Client: The target is the DUF3888 domain-containing protein from Alkalicoccobacillus gibsonii.

Target sequence: MKRFCLSLFILFVLLTIPNQSNANTTQELLDQKDLYDSFISLLDPYASKEIHKRYPNRSYGLYDVEVKSIQRSVDGEYTFKVTVIYKTYEGPHNPPYGIETLTFMVSVGNVELLHYKHEDVT

Starting nanobody, numbered sequentially along the chain: QVQLQESGGGLVQAGGSLRLSCAVSGSISSFDEVGWYRQAPGKQREFVASIDSDDDTYYRDSVKGRFTISRDNAKNTVYLQMNSLKPEDTAVYYCNARNFSDGIITNTTAYWGQGTQVTVSS

Predicted structure:
């Protein structure tokens, strides 16, 4: 009899906990969106410089910038290899269209381009 | 257990060349990325060059056009050809091999060699 009472109590407690966890997870996702957009905004001067240098007549919107990866280079150090994808166009969203994949090394006080890949979109 | 062993370091005059080699125990093609870092006295370890599994190459700005990374999967070896060497290239050079976890912000499993000294005299 005690084994049945203990099992029912444990099951009831497990069924009632998830609501608070789900609410916290939702707020964490919202906070990550603003952190993500803030990061994209801080990177923009470095990306626009490299894109404009190669494609002076092209533009891109921040709304569809994609951070593909963030990789810490050395454990315990604030140095990161960051790959970001930009969708380029001319004038008011006219062809030619491009995909610009930029890889940066992001460190304290420095953002350095490591790799630039351009792809035409047909 | 993965082991990385660098070779090819030494003393060279400014404007000279060196070729570093890194022998990887096991299969080099099993890694997502292999490459080179360096550390000068009193400085943090810094990225130099890498090559990924798609053969895309990545360089820090100060070595672009002077250094070339390559790999030989049959020999399980990654190479760094260093041309037009400068005194500021003086450092211990570390070979690195890594795999990335899934997702945008990835954890890495990284393996390091013991390093090889490169000294460039003026």
């Amino acid at each position: 009899m005690k084994r049945f009472c203990l099992s029912l109590f444990i099951l009831f407690v497990l069924l009632t906990i998830p609501n608070q966890s789900n609410a916290n997870t939702t707020q964490e996702l919202l906070d990550q969106k603003d952190l993500y957009d803030s990061f994209i905004s801080l990177l923009d001067p470095y990306a626009s410089k490299e894109i404009h240098k190669r494609y002076p007549n092209r533009s891109y919107g921040l709304y569809d910038v994609e951070v593909k990866s963030i990789q810490r280079s050395v454990d315990g150090e604030y140095t990161f290899k960051v790959t970001v994808i930009y969708k380029t166009y001319e004038g008011p969203h006219n062809p030619p269209y491009g995909i610009e994949t930029l890889t940066f090394m992001v460190s304290v006080g420095n953002v350095e381009l490591l790799h630039y890949k351009h792809e035409d979109v047909t | 257990q993965v082991q990385l062993q660098e070779s090819g370091g030494g003393l060279v005059q400014a404007g000279g060349s060196l070729r570093l080699s890194c022998a990887v125990s096991g299969s080099i093609s099993s890694f997502d990325e292999v490459g080179w870092y360096r550390q000068a006295p009193g400085k943090q370890r810094e990225f130099v060059a890498s090559i990924d599994s798609d053969d895309d190459t990545y360089y820090r700005d100060s070595v672009k056009g002077r250094f070339t990374i390559s790999r030989d999967n049959a020999k399980n070896t990654v190479y760094l050809q260093m041309n037009s060497l400068k005194p500021e290239d003086t450092a211990v050079y570390y070979c690195n091999a890594r795999n990335f976890s899934d997702g945008i912000i990835t954890n890495t499993t990284a393996y390091w060699g013991q390093g090889t000294q490169v000294t460039v005299s003026s």

Consultant: Every structure and outcome here is a computed prediction, with no experiment to confirm it.

Client: What does Ile104Gly in the binder do to affinity?

Consultant: It sharply reduces predicted affinity. Ile104, in CDR3, rests against target Val67 and forms a backbone hydrogen bond with target Ile70. With glycine, the binder cannot be placed reliably, perhaps because the loop loses nonpolar surface and becomes more flexible. The starting design remains the running best.

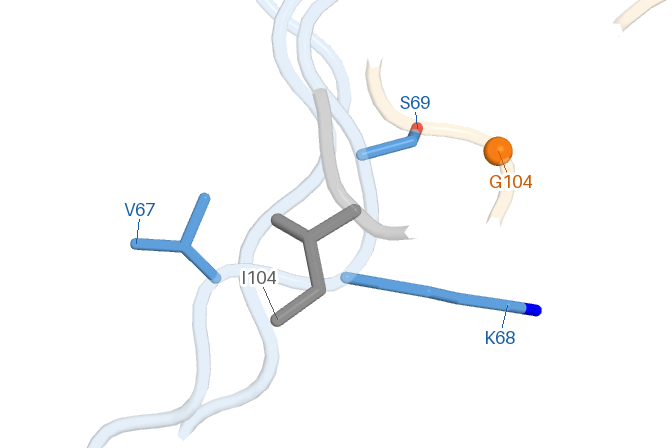
Ile104Gly is laid onto the earlier pose near target Val67, Lys68 and Ser69, with the old side chain gray, the new residue orange and the target's residues blue. Throughout, dashed lines are the polar contacts of just the one model drawn; some don't hold up in repeat predictions, and the text doesn't count them.

Client: Is the Thr106Val mutant predicted to be the better binder?

Consultant: Yes, and it becomes the running best. This CDR3 position keeps its backbone bond to target Ile70, and replacing a hydroxyl with a methyl adds packing against target Gln71. That may explain the gain, though other contacts shift too: binder Gln44, Asp56 and Arg60 now meet target Glu77, His115 and Met105, respectively.

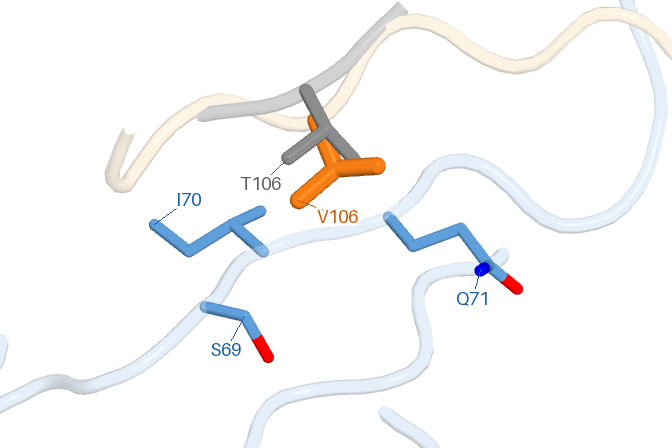
Thr106Val is shown with target Ser69, Ile70 and Gln71.

Client: Does Arg98Lys/Phe100Tyr leave the target bound more firmly than the running best does?

Consultant: No, far less firmly in the prediction. In CDR3, Lys98 keeps arginine's hydrogen bond to the backbone of target Ser73 but loses the packing there. Tyr100 still lies against target Gln71 and adds a hydrogen bond to it. These modest changes don't explain so large a drop, and neither substitution can be blamed alone.

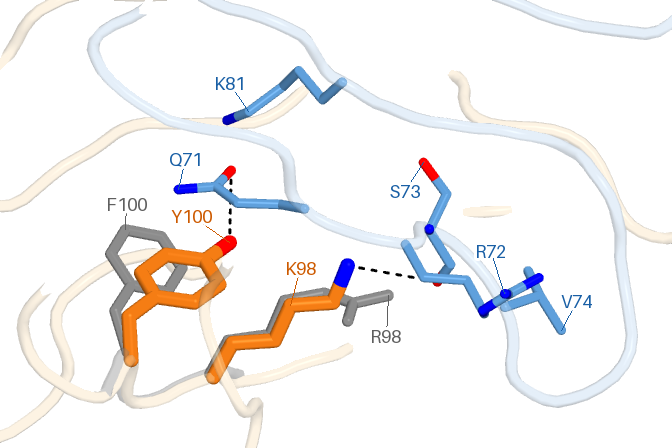
Arg98Lys/Phe100Tyr is shown with target Gln71 through Val74 and Lys81.

Client: Any binding penalty from Tyr58Phe?

Consultant: None predicted, and no bonus either. Both rings at this CDR2 position sit against target Thr103, Leu114 and His115, suggesting that the hydroxyl contributes little. Tyrosine stays.

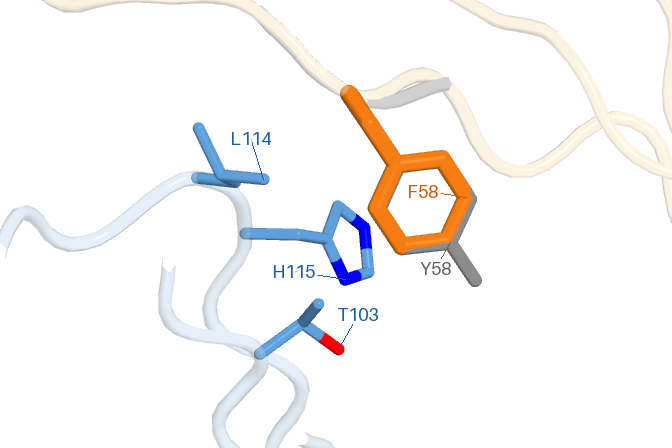
Tyr58Phe is shown with target Thr103, Leu114 and His115.

Client: What does Thr57Val do to affinity?

Consultant: It leaves predicted affinity about the same and is not kept. Thr57, in CDR2, hydrogen-bonds through its backbone to target His115, whereas valine only grazes target Leu114 and His115. That bond seems to count for little.

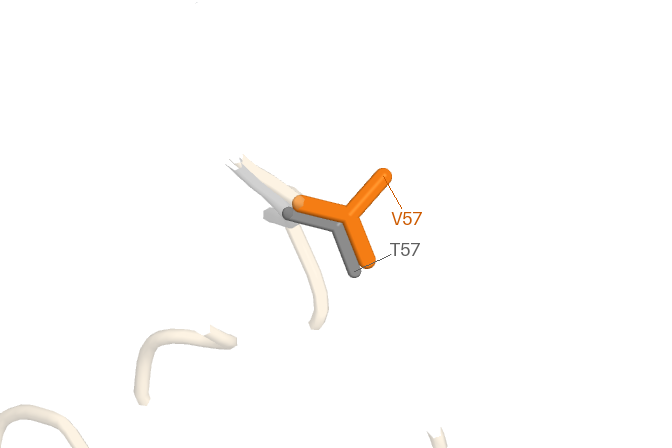
Thr57Val is shown with no target residue near enough to draw.

Client: Is Val106Arg predicted to bind better?

Consultant: No, comparably, so valine stays. Arginine preserves the backbone bond to target Ile70 and the packing on Gln71, and reaches Ser69, while some packing elsewhere is lost. Its long hydrocarbon stem may stand in for valine.

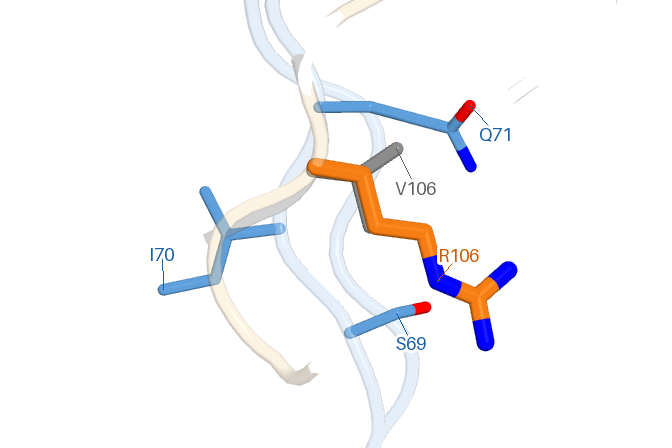
Val106Arg is shown with target Ser69, Ile70 and Gln71.

Client: Is the target held more firmly with Glu33Gln?

Consultant: No, the modelled hold is much weaker. Glu33, in CDR1, forms a salt bridge with target Lys81, and the mutant has no dependable bound arrangement. Glutamine is nearly the same size but neutral, which points to the negative charge as the important feature.

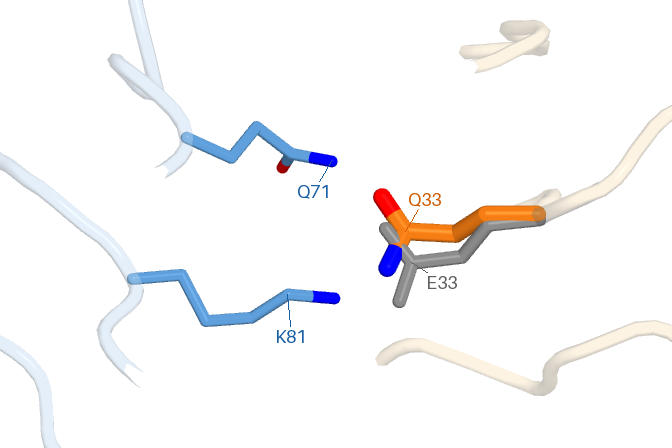
Glu33Gln is laid onto the earlier pose beside target Gln71 and Lys81.

Client: Is there a penalty for Glu33Asp/Ile104Leu?

Consultant: Yes, a large predicted one. The running best has Glu33 paired with target Lys81 and Ile104 against target Ile70, but this mutant yields no trustworthy complex. Aspartate keeps the charge and may be too short for the salt bridge, although the accompanying leucine leaves the cause open.

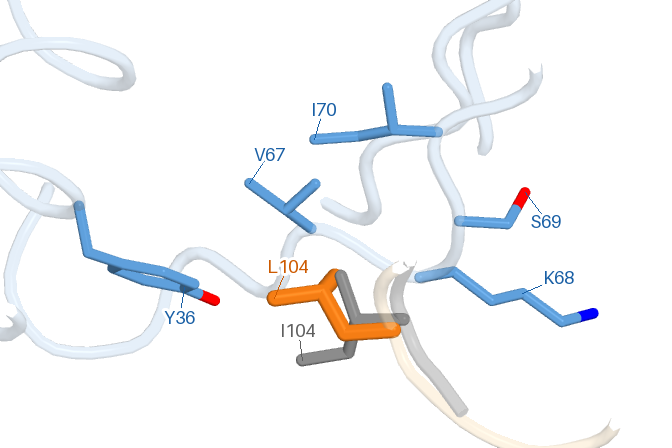
Ile104Leu is shown with target Tyr36 and Val67 through Ile70.

Client: How does Tyr58Thr/Arg98Asn affect affinity?

Consultant: It greatly lowers predicted affinity. The substitutions remove the ring that covers target Thr103, Leu114 and His115, and the arginine that reaches target Ser73. The binder's placement becomes uncertain, and either shortened side chain, or both, could be responsible.

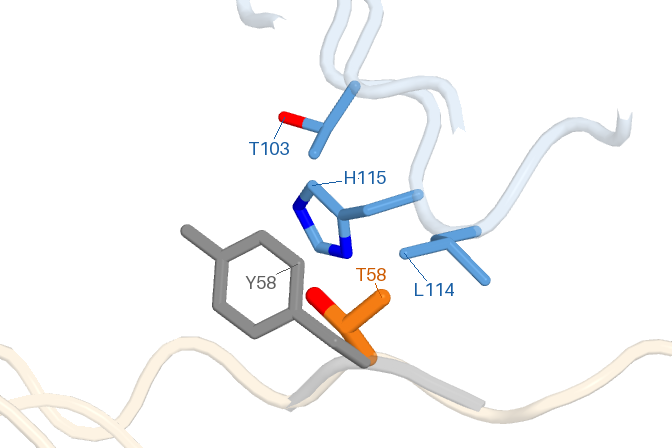
Tyr58Thr is laid onto the earlier pose beside target Thr103, Leu114 and His115.

Client: Is Tyr59Asp expected to be the better binder?

Consultant: Yes, predicted better, and it joins Thr106Val in the running best. Tyr59, in CDR2, pairs backbone to backbone with target Leu114, while aspartate only brushes target Glu112, Leu113 and Leu114 in this model. The contacts don't account for the improvement.

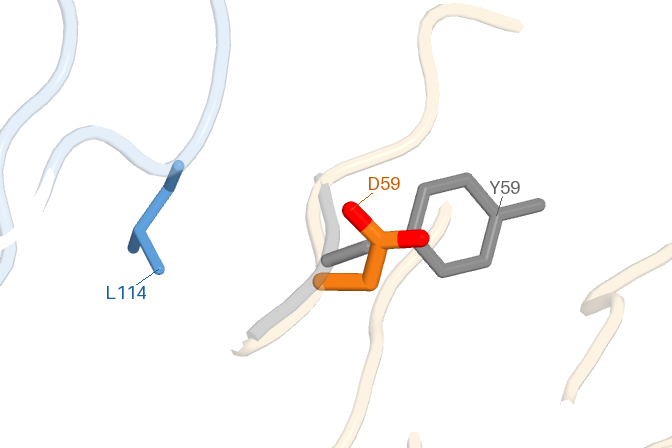
Tyr59Asp is shown with target Leu114.

Client: With Asp59 in place, does Tyr58Phe hold the target more firmly?

Consultant: No, about as firmly by prediction, so it is not adopted. Phenylalanine again reproduces tyrosine's contacts with target Thr103, Leu114 and His115, despite its new neighbor.

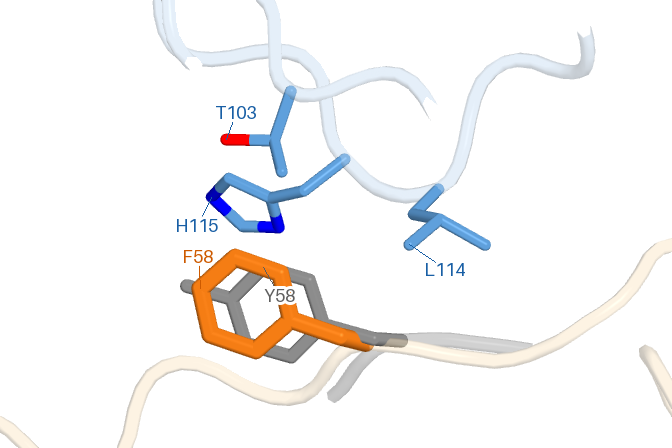
Tyr58Phe appears beside target Thr103, Leu114 and His115.

Client: Does Arg98Ser cost any binding?

Consultant: No cost is predicted, and no gain. Serine gives up arginine's hydrogen bond and packing at target Ser73 and makes no lasting contact of its own. Arginine stays, but its contacts look dispensable. This casts suspicion on Phe100Tyr and Tyr58Thr in the earlier pairs, without isolating either.

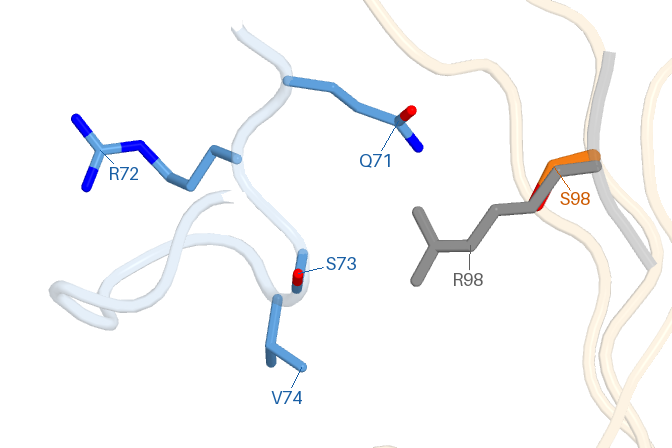
Arg98Ser is shown with target Gln71, Arg72, Ser73 and Val74.

Client: What happens to affinity with Ile104Leu/Ile105Phe?

Consultant: Computed affinity is about unchanged, and both isoleucines stay. Leu104 keeps the backbone bond to target Ile70 and adds packing along Val67, Ser69 and Ile70. Phe105 leans on target Ile70 as isoleucine does. Since leucine is tolerated here, Glu33Asp becomes the likelier cause of the drop with Glu33Asp/Ile104Leu.

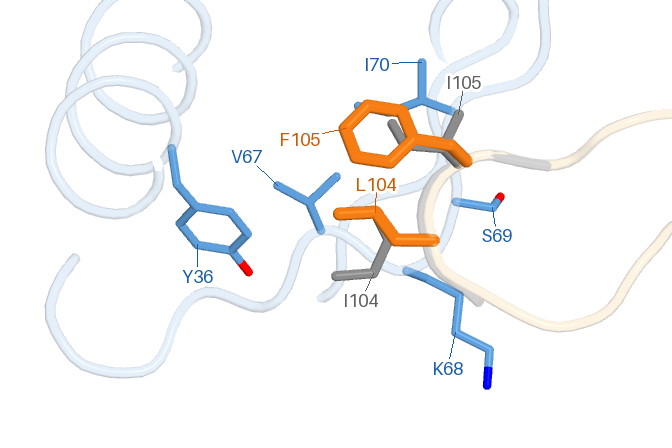
Ile104Leu/Ile105Phe is shown with target Tyr36 and Val67 through Ile70.

Client: Is the Thr57Val/Phe100Asn mutant predicted to bind better?

Consultant: Yes, and both substitutions enter the running best. Thr57 by now only skims target Leu114 and His115, whereas Val57 makes a backbone hydrogen bond to His115. Asn100 trades phenylalanine's packing on target Gln71 for a hydrogen bond, a natural match between amides. Thr57Val alone makes no difference in an earlier design, which hints at Asn100, but the backgrounds differ and the credit belongs to the pair.

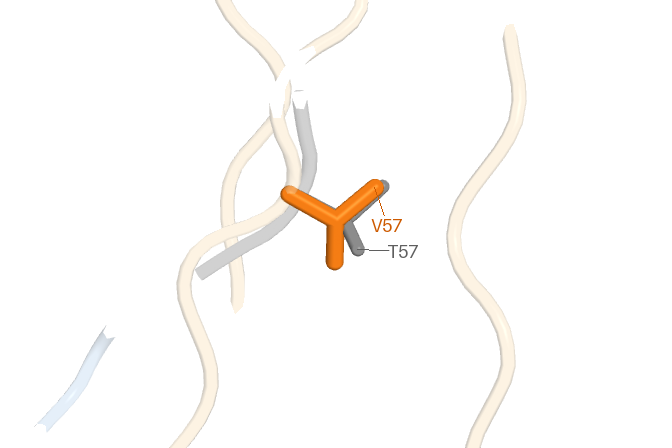
Thr57Val appears without target residues, as none is close enough to draw.

Client: Does Tyr58Phe/Arg98Gln give a firmer hold?

Consultant: No, the predicted hold is similar, and neither is kept. Phe58 retains the ring's usual contacts. Gln98 loses arginine's grip on target Ser73 and scarcely reaches Gln71, while binder Thr108 gains a hydrogen bond to that target glutamine. Again the arginine seems optional.

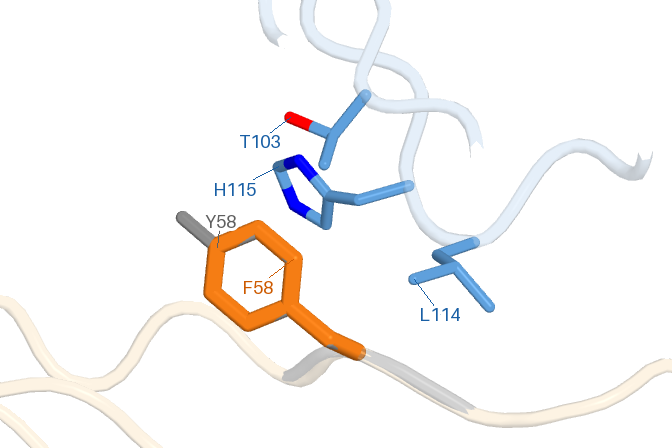
Tyr58Phe is shown near target Thr103, Leu114 and His115, with the old binder laid onto the new pose.

Client: Any penalty from Tyr58Phe alone on this running best?

Consultant: Neither a penalty nor a bonus is predicted, so tyrosine remains. The contacts with target Thr103, Leu114 and His115 persist, consistent with the ring doing the work.

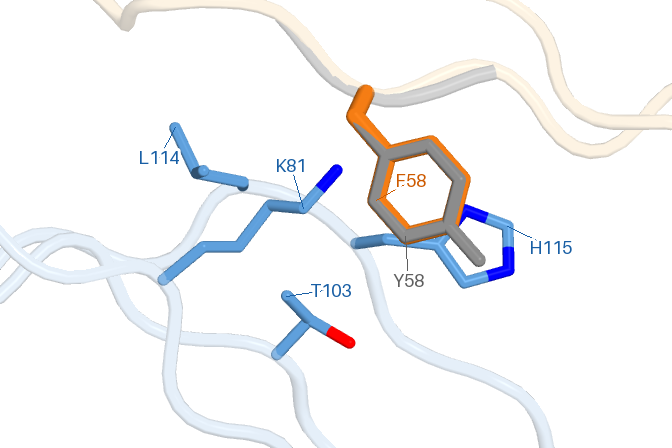
Tyr58Phe is shown with target Lys81, Thr103, Leu114 and His115.

Client: What does Val57Asp/Arg98Tyr do to affinity?

Consultant: It reduces predicted affinity steeply. Asp57 keeps the backbone bond to target His115, while Tyr98 leaves target Ser73 and hydrogen-bonds to Gln71 and Lys81. Binder Asp59 loses the backbone bond to target Leu114 that it has in the running best. Another acid between binder Asp56 and Asp59 may strain CDR2, or tyrosine may disturb the salt bridge at target Lys81; this mutant cannot separate the two.

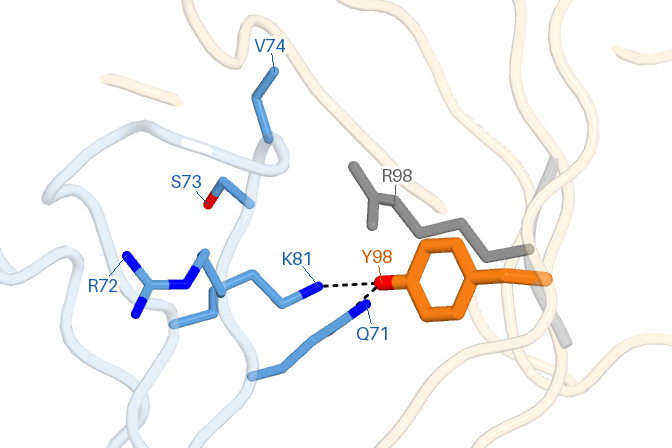
Arg98Tyr is shown with target Gln71 through Val74 and Lys81.

Client: Is Asn107Asp predicted to be the better binder?

Consultant: No, predicted comparable, and asparagine stays. Neither residue at this CDR3 position touches the target consistently, which is probably why the added charge matters little.

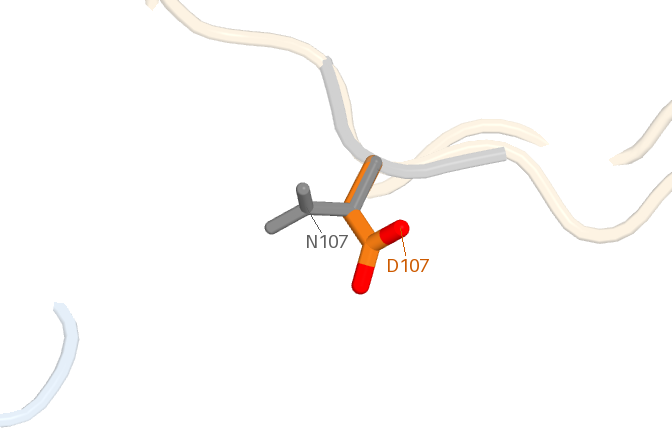
Asn107Asp is shown with no target residue near enough to draw.

Client: Which design is best overall?

Consultant: The one carrying Thr57Val/Tyr59Asp/Phe100Asn/Thr106Val. It is predicted to bind far better than the start, and its interface is modelled with confidence.

Final sequence: QVQLQESGGGLVQAGGSLRLSCAVSGSISSFDEVGWYRQAPGKQREFVASIDSDDDVYDRDSVKGRFTISRDNAKNTVYLQMNSLKPEDTAVYYCNARNNSDGIIVNTTAYWGQGTQVTVSS

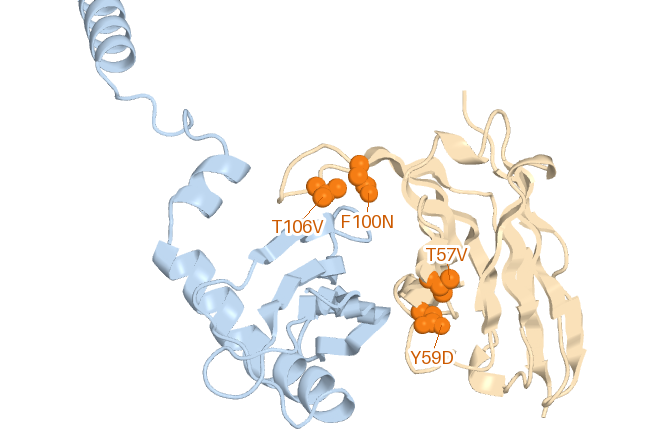
The whole final complex shows the target in pale blue, the binder in pale orange and the side chains that differ from the start as orange spheres.

Client: What does this target want from a binder?

Consultant: The predictions favor a binder that pairs its backbone with two target strands, through positions 104 and 106 at target Ile70 and position 59 at target Leu114, and that offers glutamate at 33 to target Lys81. In the modelled framework, binder Tyr37 covers target Ser73 and Val74, Phe47 meets target Leu114, and Arg60 forms a salt bridge with target Glu112, though no mutant tests these.

In CDR3, they favor sizeable nonpolar side chains at 104 and 105, and one at 106 that can lie against target Gln71, as valine or arginine does. In CDR2, tyrosine or phenylalanine serves at 58, and aspartate beats tyrosine at 59 for reasons that remain unclear. Asn100 and Val57 are favored together. Position 98 accepts serine, or glutamine alongside Phe58, despite losing contacts.

They argue against glycine at 104 and glutamine at 33, and probably against aspartate at 33 too. Arg98Lys/Phe100Tyr, Tyr58Thr/Arg98Asn and Val57Asp/Arg98Tyr are disfavored as pairs. Two of those add hydrogen bonds to the target, so a new contact alone is no reason to expect tighter binding.